The target is the endoribonuclease YbeY from Gammaproteobacteria.

Target sequence: MSIELDIQQAELLSDWSLTNVVQQMLDDLLQQLQAEQTYVCAVCLVDEATSAEMNNQYRHKQGATNILSFPYEAMPGVETNLLGDLIICAEVVLAEASAQNKTLEQHMSHLLVHGVLHLLGYDHVTDEQAEIMEQLEIATLAKAGFPNPYLQIDH

Starting nanobody, numbered straight along the chain: QVQLQQSGGGLVQAGGSLRLSCAASGRFFFLFILGWFRQAPGKEREFVGGISRFAVEETYADSVRGRFTISRDDAKATVYLQMNSLKPEDTAVYYCATPDPDQEGGPRPSSLIWGQGTQVTVSS

Predicted structure:
């Protein structure tokens, strides 16, 4: 099982690109979750203004956010392997990576795992849901050689 | 509220071509899933083809596969239906449709917004 990422507006985050390591990490996640097909997911980089407008319109929150996920909702007559879309704010991601002493690849890789899990129907509304989702993220990232994204190491 | 405004259409001889347009009002057109449907006289409305967000995937009914092409221009908030090698059985009113993108939690497939319809007539 695999997931194909279609990166849109990549120039907004020119220091990042999808590596073979990250691609394999996402494919391994789908295999672990017993996904039944190959999926396609669009990943669109956006600026702060666009992220803020989307966050307000679709989530009723103020300001830009690091990632928004939009599960695919079927249209009558359309059969597809689309999992959904991820909207990532380039400026927020850069600021967060710097503030958390993470490389851009570390932070983007976490956000991609997080976003894919949301598109698969995982959530973190309750403490139990959050723990399940976080443990999957940690384990998936660790297999690819990335550190636990939820640890605060230094300042 | 999203509104879909259709244009194009008309009378064409068999073997000819037409391009239909469907312009959407509203924000974030790149998040729209859009479909084309048609209804011939005395028949039920049928799916013709659809295009995903970001034009990642296109889907076509078997009756039009290889002859019709859907494309989108996100800058103009417009979806096109290019119809080639037209046959008399393609005669119908063509409609574009999209799920309502303004609902909480994003677009939902149970509530479609429809364009006004465009007549296409293919003479033999």
């Amino acid at each position: 099982m695999s997931i194909e990422l279609d990166i849109q507006q990549a120039e907004l985050l020119s220091d990042w690109s999808l590596t073979n390591v990250v691609q394999q990490m996402l494919d391994d996640l789908l295999q672990q979750l017993q996904a039944e097909q190959t999926y396609v997911c669009a990943v669109c980089l956006v600026d702060e203004a666009t992220s803020a407008e989307m966050n307000n319109q679709y989530r009723h929150k103020q300001g830009a956010t690091n990632i928004l996920s939009f599960p695919y909702e079927a249209m009558p007559g359309v059969e597809t392997n689309l999992l959904g879309d991820l909207i990532i704010c380039a400026e927020v991601v850069l600021a967060e990576a710097s503030a958390q002493n993470k490389t851009l690849e570390q932070h983007m890789s976490h956000l991609l795992v997080h976003g894919v899990l949301h598109l698969l129907g995982y959530d973190h509304v309750t403490d139990e849901q959050a723990e399940i989702m976080e443990q999957l993220e940690i384990a998936t990232l660790a297999k690819a050689g990335f550190p636990n994204p939820y640890l605060q190491i230094d300042h | 509220q999203v509104q879909l405004q259709q244009s194009g259409g008309g009378l064409v001889q068999a073997g000819g071509s037409l391009r239909l347009s469907c312009a959407a009002s509203g924000r974030f057109f790149f998040l729209f899933i859009l479909g084309w449907f048609r209804q011939a006289p005395g028949k039920e409305r049928e799916f013709v083809g659809g295009i995903s967000r970001f034009a990642v995937e296109e889907t076509y009914a078997d009756s039009v596969r290889g002859r019709f092409t859907i494309s989108r221009d996100d800058a103009k908030a417009t979806v096109y239906l290019q119809m080639n090698s037209l046959k008399p059985e393609d005669t119908a009113v063509y409609y574009c449709a999209t799920p309502d993108p303004d609902q909480e939690g994003g677009p939902r497939p149970s509530s479609l917004i429809w364009g006004q319809g465009t007549q296409v007539t293919v003479s033999s």

Everything below is computed: a structure prediction model supplied both the poses and the interface score behind each verdict, and nothing was measured in an assay.

The first variant, F30E/G35A, changed two CDR1 positions of the starting nanobody, which served as the first reference. Phe30 had packed against the target's Met54, while Gly35 only grazed Met75. The pair was expected to make a weaker binder, so the reference stayed as it was. Neither new side chain was placed with confidence, so their contacts cannot be read. A likely cost was putting a charged glutamate where a large aromatic ring had met nonpolar Met54, but the role of G35A is unresolved.

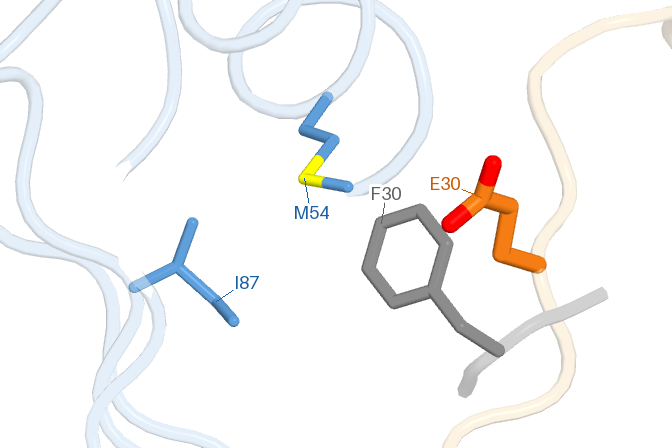
F30E in close-up, with the old side chain in gray, the new one in orange, and the target's Met54 and Ile87 in blue. Dashes in these pictures mark polar contacts in a single prediction; the text follows the consensus of the predictions, so the two can differ.

The next variant, F54S/G106I/P107G, joined one CDR2 substitution to two in CDR3. Phe54 had packed on the target's Gln8, Ala42, Cys44, Asp85 and Ile87; Gly106 and Pro107 lightly touched Tyr58 and Glu73. The calculation put this variant about level with the reference, which was kept. Ser54 only brushed Asp6 and Gln8, and Gly107 had no lasting contact, while Ile106 reached Asp123 and the binder's Pro101 gained Tyr58. Nearby, Ser52 lost Leu82, and Val56 lost Asp6 and Val40. The new CDR3 contacts may have offset the loss of nonpolar packing at position 54.

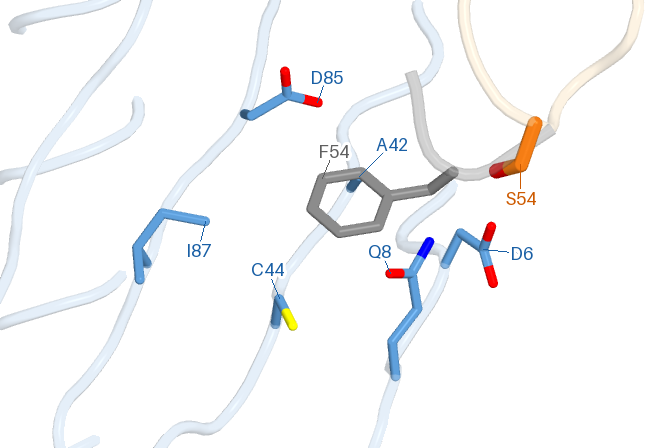
F54S in close-up, with the target's Asp6, Gln8, Ala42, Cys44, Asp85 and Ile87.

F28N/E57H altered CDR1 and CDR2 together. In the reference, Phe28 lay against the target's Glu53, Met54 and Gln57, while Glu57 made a hydrogen bond to Thr80 and packed on Leu82. This was a poorer predicted binder, and the reference did not change. The model gave no dependable position for Asn28 or His57. Replacing a large aromatic side chain with a small polar one probably sacrificed packing at position 28, though the share owed to E57H is unknown.

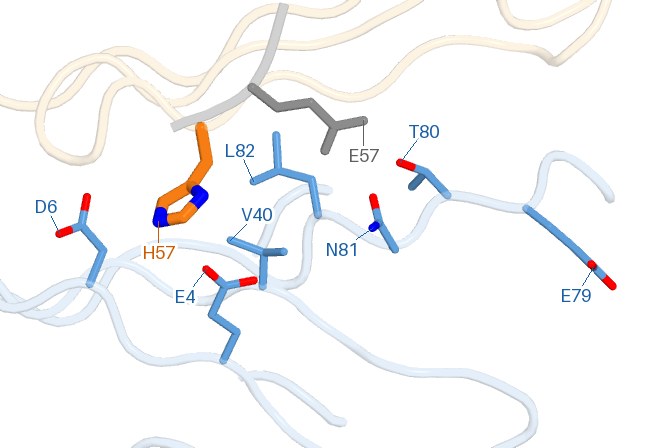
E57H in close-up, with the target's Glu4, Asp6, Val40, Glu79, Thr80, Asn81 and Leu82.

E57I/G106Q returned to CDR2 position 57, with its Thr80 hydrogen bond and Leu82 packing, and to CDR3 position 106, where glycine just touched Tyr58. The variant was favored by the calculation and became the new reference. Ile57 gave up the hydrogen bond but packed on both Val40 and Leu82. Gln106 lightly touched Glu73, on which the binder's Pro107 now packed as well. Isoleucine's nonpolar surface plausibly suited Val40 and Leu82, but the two substitutions were not separated.

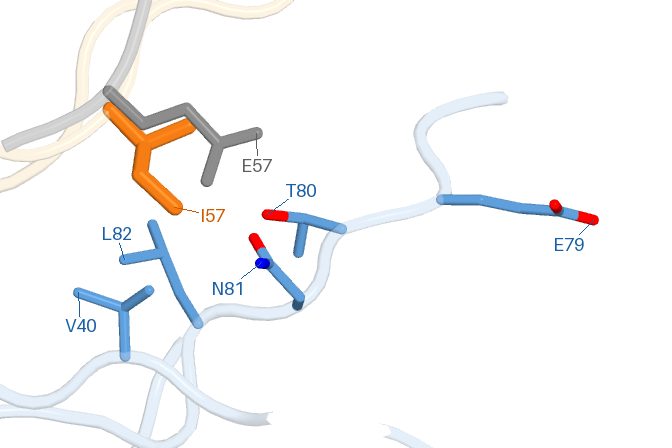
E57I in close-up, with the target's Val40, Glu79, Thr80, Asn81 and Leu82.

F54L was a single substitution in CDR2, at the phenylalanine that packed on the target's Gln8, Ala42, Cys44, Asp85 and Ile87. It was expected to be a stronger binder, and it replaced the reference. Leu54 kept packing on Cys44 and Asp85, and its backbone formed a hydrogen bond to Gln8. Other contacts were lost: Ile33 no longer packed on Tyr72, and the Arg53 side chain lost its hydrogen bond to the backbone of Phe70. The contact list is therefore not richer overall, but a smaller nonpolar side chain may simply have fitted this site better.

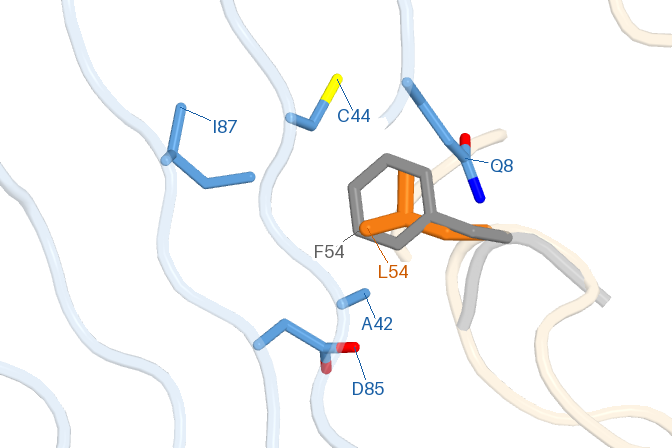
F54L in close-up, with the target's Gln8, Ala42, Cys44, Asp85 and Ile87.

G35S/I57F/T59R combined a CDR1 substitution with two in CDR2. Gly35 grazed the target's Met75, Ile57 packed on Thr80 and Leu82, and Thr59 packed on Val78. The variant was strongly disfavored by the calculation, and the reference held. None of the three new side chains had a trustworthy placement. Arginine's charge was probably a poor match for nonpolar Val78, but the large drop cannot be pinned on any one substitution.

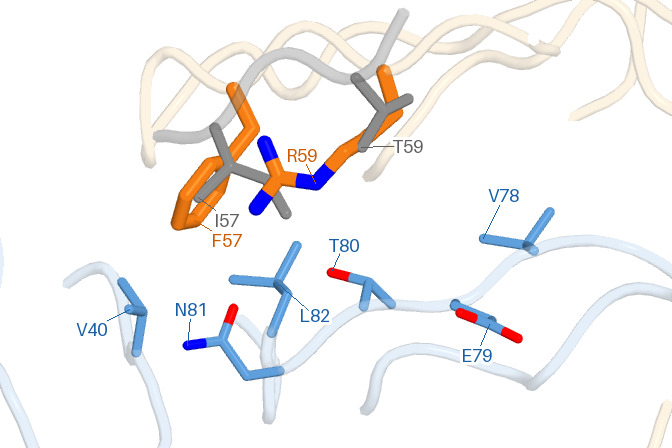
I57F and T59R in close-up, with the target's Val40, Val78, Glu79, Thr80, Asn81 and Leu82.

L34M/P99A/P109E touched CDR1 once and CDR3 twice. Leu34 only skimmed the target's Met75, Pro99 packed on that same residue, and Pro109 packed on Pro76. This was a better predicted binder and was carried forward as the reference. Yet Met34 and Ala99 made only light contact with Met75, and Glu109 did little more than graze Pro76. Ile33 did gain packing on Ala74, but the contacts as a whole do not explain the improvement.

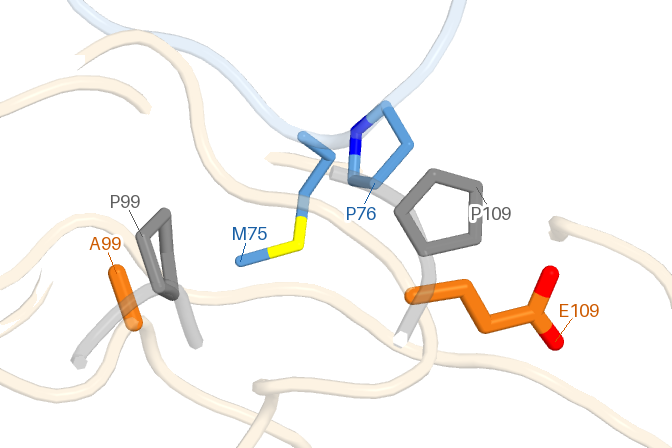
P99A and P109E in close-up, with the target's Met75 and Pro76.

I57E/R108S put glutamate back at CDR2 position 57, where isoleucine was packing on the target's Leu82, and replaced a CDR3 arginine that lightly touched Pro76. The calculation favored the change, making this the reference. Glu57 recovered its hydrogen bond to Thr80 while still packing on Leu82, and Ser108 kept a light touch on Pro76. Elsewhere, the Arg53 side chain again hydrogen-bonded to the backbone of Phe70, and Gln106 packed on Tyr72. The added polar contacts may have helped, though neither substitution can claim the gain alone.

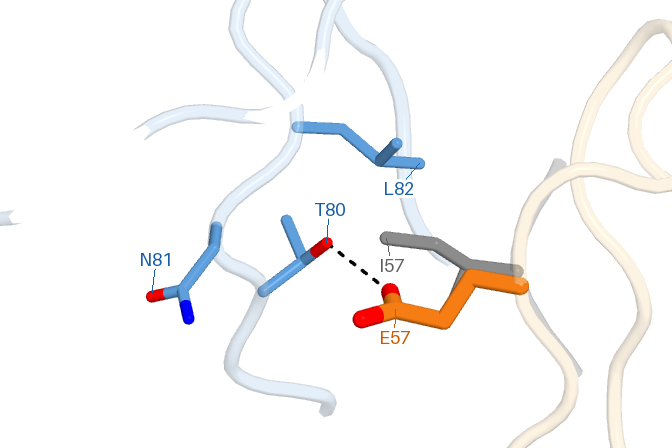
I57E in close-up, with the target's Thr80, Asn81 and Leu82.

I33L/E104P/P107L paired a CDR1 substitution with two in CDR3. Ile33 packed on the target's Glu73, Ala74 and Met75, Glu104 had no lasting contact, and Pro107 packed on Glu73. The variant was predicted to bind about as well as the reference, which was retained. Leu33 kept all three contacts, Pro104 packed on Pro71, and Leu107 added Ala74 along with a backbone-to-backbone hydrogen bond. Gly105 formed similar backbone bonds with Tyr72 and Ala74, but Gln106 lost its packing on Tyr72 and its side-chain hydrogen bonds to the backbones of Tyr72 and Ala74. These gains and losses may have balanced out.

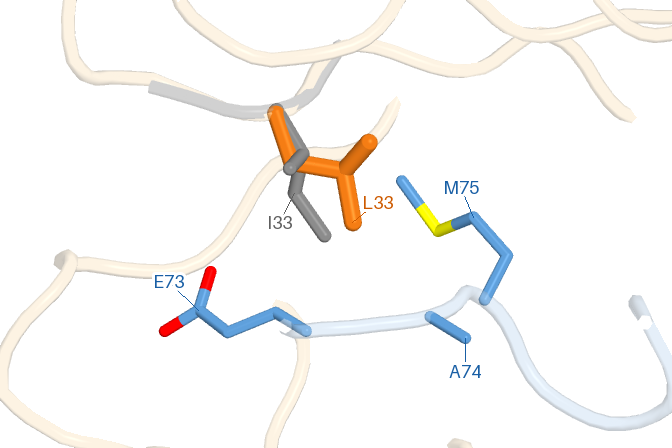
I33L in close-up, with the target's Glu73, Ala74 and Met75.

I33L/P107L/S111D repeated two of those substitutions, left Glu104 alone, and changed CDR3 Ser111, which had no steady target contact. Again, Ile33 started on Glu73, Ala74 and Met75, and Pro107 on Glu73. This variant was expected to be a stronger binder and became the reference. Leu33 held its contacts, and Leu107 again packed on Glu73 and Ala74 with a backbone-to-backbone hydrogen bond to Ala74. Phe37 gained Pro76, Glu104 gained Pro71, and the Gly105 backbone bonded to that of Tyr72. Against this, Leu31 lost Met54, and Gln106 lost its contacts with Tyr72. Asp111 still touched nothing steadily, so whether adding S111D or keeping Glu104 made the difference from the previous variant remains open.

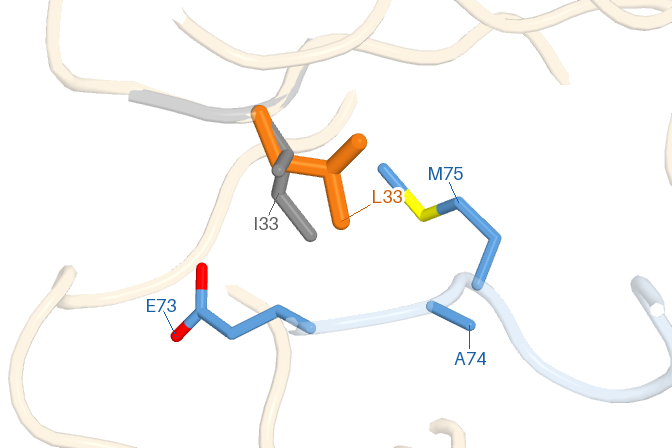
I33L in close-up, in the variant with P107L and S111D, with the target's Glu73, Ala74 and Met75.

R53V/L54Y replaced two neighboring CDR2 residues. The Arg53 side chain hydrogen-bonded to the backbones of the target's Phe70 and Pro71, packed on Phe70 and Asp85, and formed salt bridges with Glu73 and Asp85. Leu54 packed on Gln8, Ala42, Cys44 and Asp85, with a backbone hydrogen bond to Gln8. The pair was expected to hurt binding badly, and the reference was kept. Neither replacement was positioned reliably. Uncharged valine cannot form arginine's salt bridges, a probable part of the loss, but the effect of L54Y was not isolated.

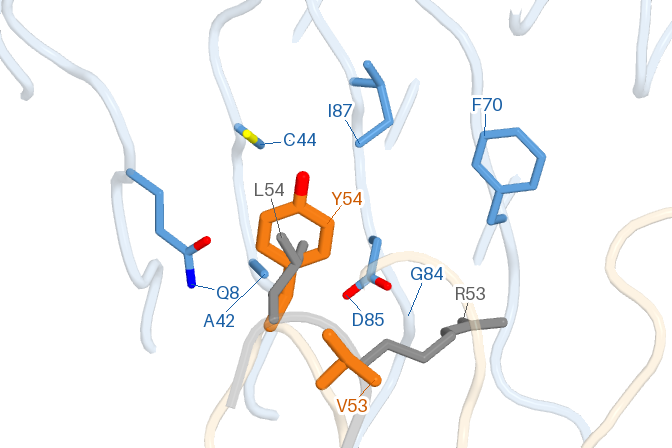
R53V and L54Y in close-up, with the target's Gln8, Ala42, Cys44, Phe70, Gly84, Asp85 and Ile87.

F28H/V56R changed CDR1 and CDR2. Phe28 packed on the target's Glu53, Met54, Gln57 and Tyr58, while Val56 packed on Asp6 and Leu82. The result was a weaker predicted binder, leaving the reference in place. His28 kept Glu53 and Met54 but lost Gln57 and Tyr58. Arg56 gained a salt bridge with Asp6 and packing on Ala42, but lost Leu82. Leu31 moved its packing from Tyr58 to Met54, and the Gln103 backbone hydrogen-bonded to Glu73. The smaller, more polar histidine may have cost more packing than the new polar contacts returned.

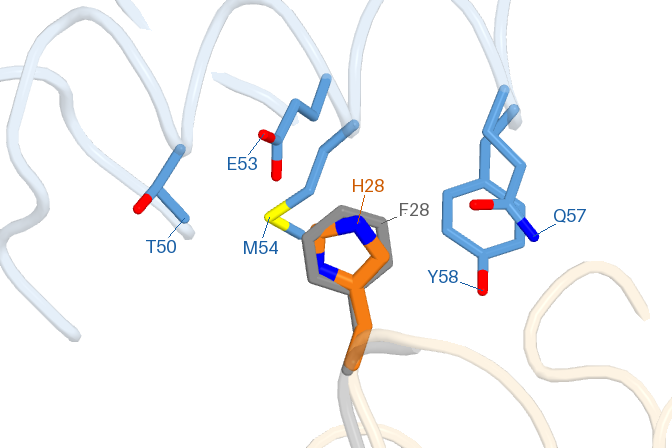
F28H in close-up, with the target's Thr50, Glu53, Met54, Gln57 and Tyr58.

D102T/L107R placed both substitutions in CDR3. Asp102 packed on the target's Tyr58 and formed a salt bridge with Arg59; Leu107 packed on Glu73 and Ala74 and shared a backbone-to-backbone hydrogen bond with Ala74. The calculation disfavored this variant by a wide margin, so the reference remained. Thr102 kept only Tyr58, and Arg107 only Glu73. Leu33 exchanged Glu73 for Tyr72, Phe37 lost Pro76, and Arg53 lost its salt bridge with Glu73, despite new packing by Leu31 on Met54 and Glu109 on Pro76. Losing the charge pair with Arg59 was a likely contributor, though not a proven sole cause.

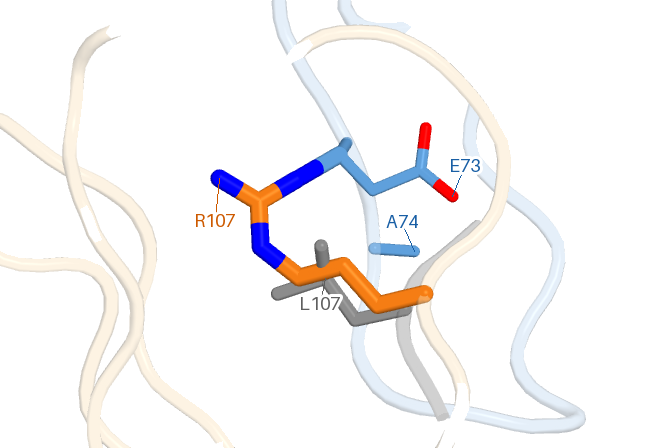
L107R in close-up, with the target's Glu73 and Ala74.

P101R was a lone CDR3 substitution at a proline that packed on the target's Tyr58 and Phe70. It was a poorer predicted binder than the reference, which did not change. Arg101 still packed on Tyr58 but lost Phe70. A charged side chain was probably less suited than nonpolar proline to this aromatic surface.

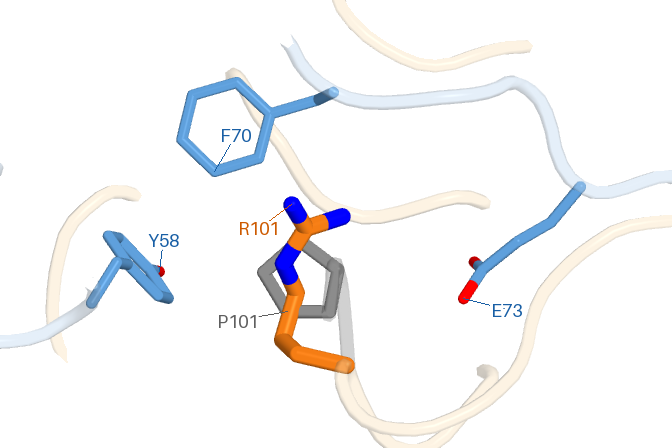
P101R in close-up, with the target's Tyr58, Phe70 and Glu73.

P101V/L112D revisited that proline, with its Tyr58 and Phe70 contacts, and also changed CDR3 Leu112, which packed on the target's Met75 and Pro76. The variant was expected to be a much weaker binder, and the reference stood. Both new side chains lacked a confident placement. Aspartate's charge was likely unwelcome beside nonpolar Met75 and Pro76, but the contribution of P101V cannot be separated.

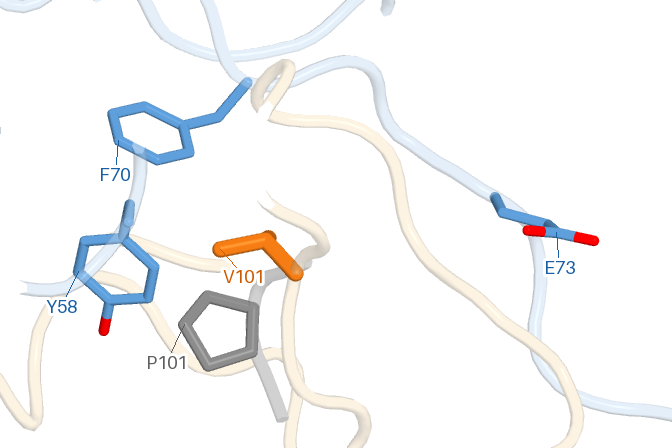
P101V in close-up, with the target's Tyr58, Phe70 and Glu73.

The overall best was therefore I33L/L34M/F54L/P99A/G106Q/P107L/R108S/P109E/S111D relative to the start, and it was a far better predicted binder than the starting nanobody.

Final nanobody: QVQLQQSGGGLVQAGGSLRLSCAASGRFFFLFLMGWFRQAPGKEREFVGGISRLAVEETYADSVRGRFTISRDDAKATVYLQMNSLKPEDTAVYYCATADPDQEGQLSESDLIWGQGTQVTVSS

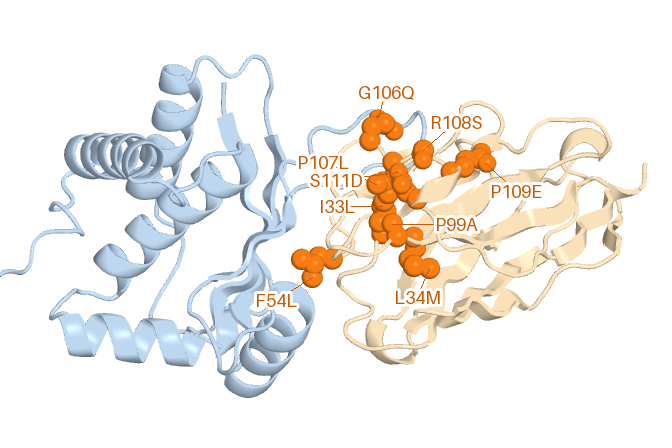
The whole final complex, with the target in pale blue, the binder in pale orange, and the side chains that differ from the start as orange spheres.

For this target, the predictions favored a nonpolar CDR1 face: Phe28, Phe30 and Leu31 around the target's Met54 and Tyr58, with Leu33 near Ala74 and Met75. Polar replacements at 28 and 30 appeared only in weaker variants, always with a partner. In CDR2, leucine at 54 had the clearest support, since F54L was tested alone. Arg53 matched the acidic Glu73 and Asp85, and Thr59 sat against Val78. Position 57 was less settled: isoleucine and glutamate each appeared in favored variants, one offering packing and the other a hydrogen bond to Thr80.

In CDR3, Pro101 suited Tyr58 and Phe70, and its replacement by arginine alone was disfavored. Asp102 paired with Arg59, Leu107 packed by Glu73 and Ala74, and Leu112 met Met75 and Pro76. The predictions advised against placing charge on the nonpolar patches or removing the charges that face Arg59, Glu73 and Asp85, though most of those warnings came from combined substitutions and remain provisional.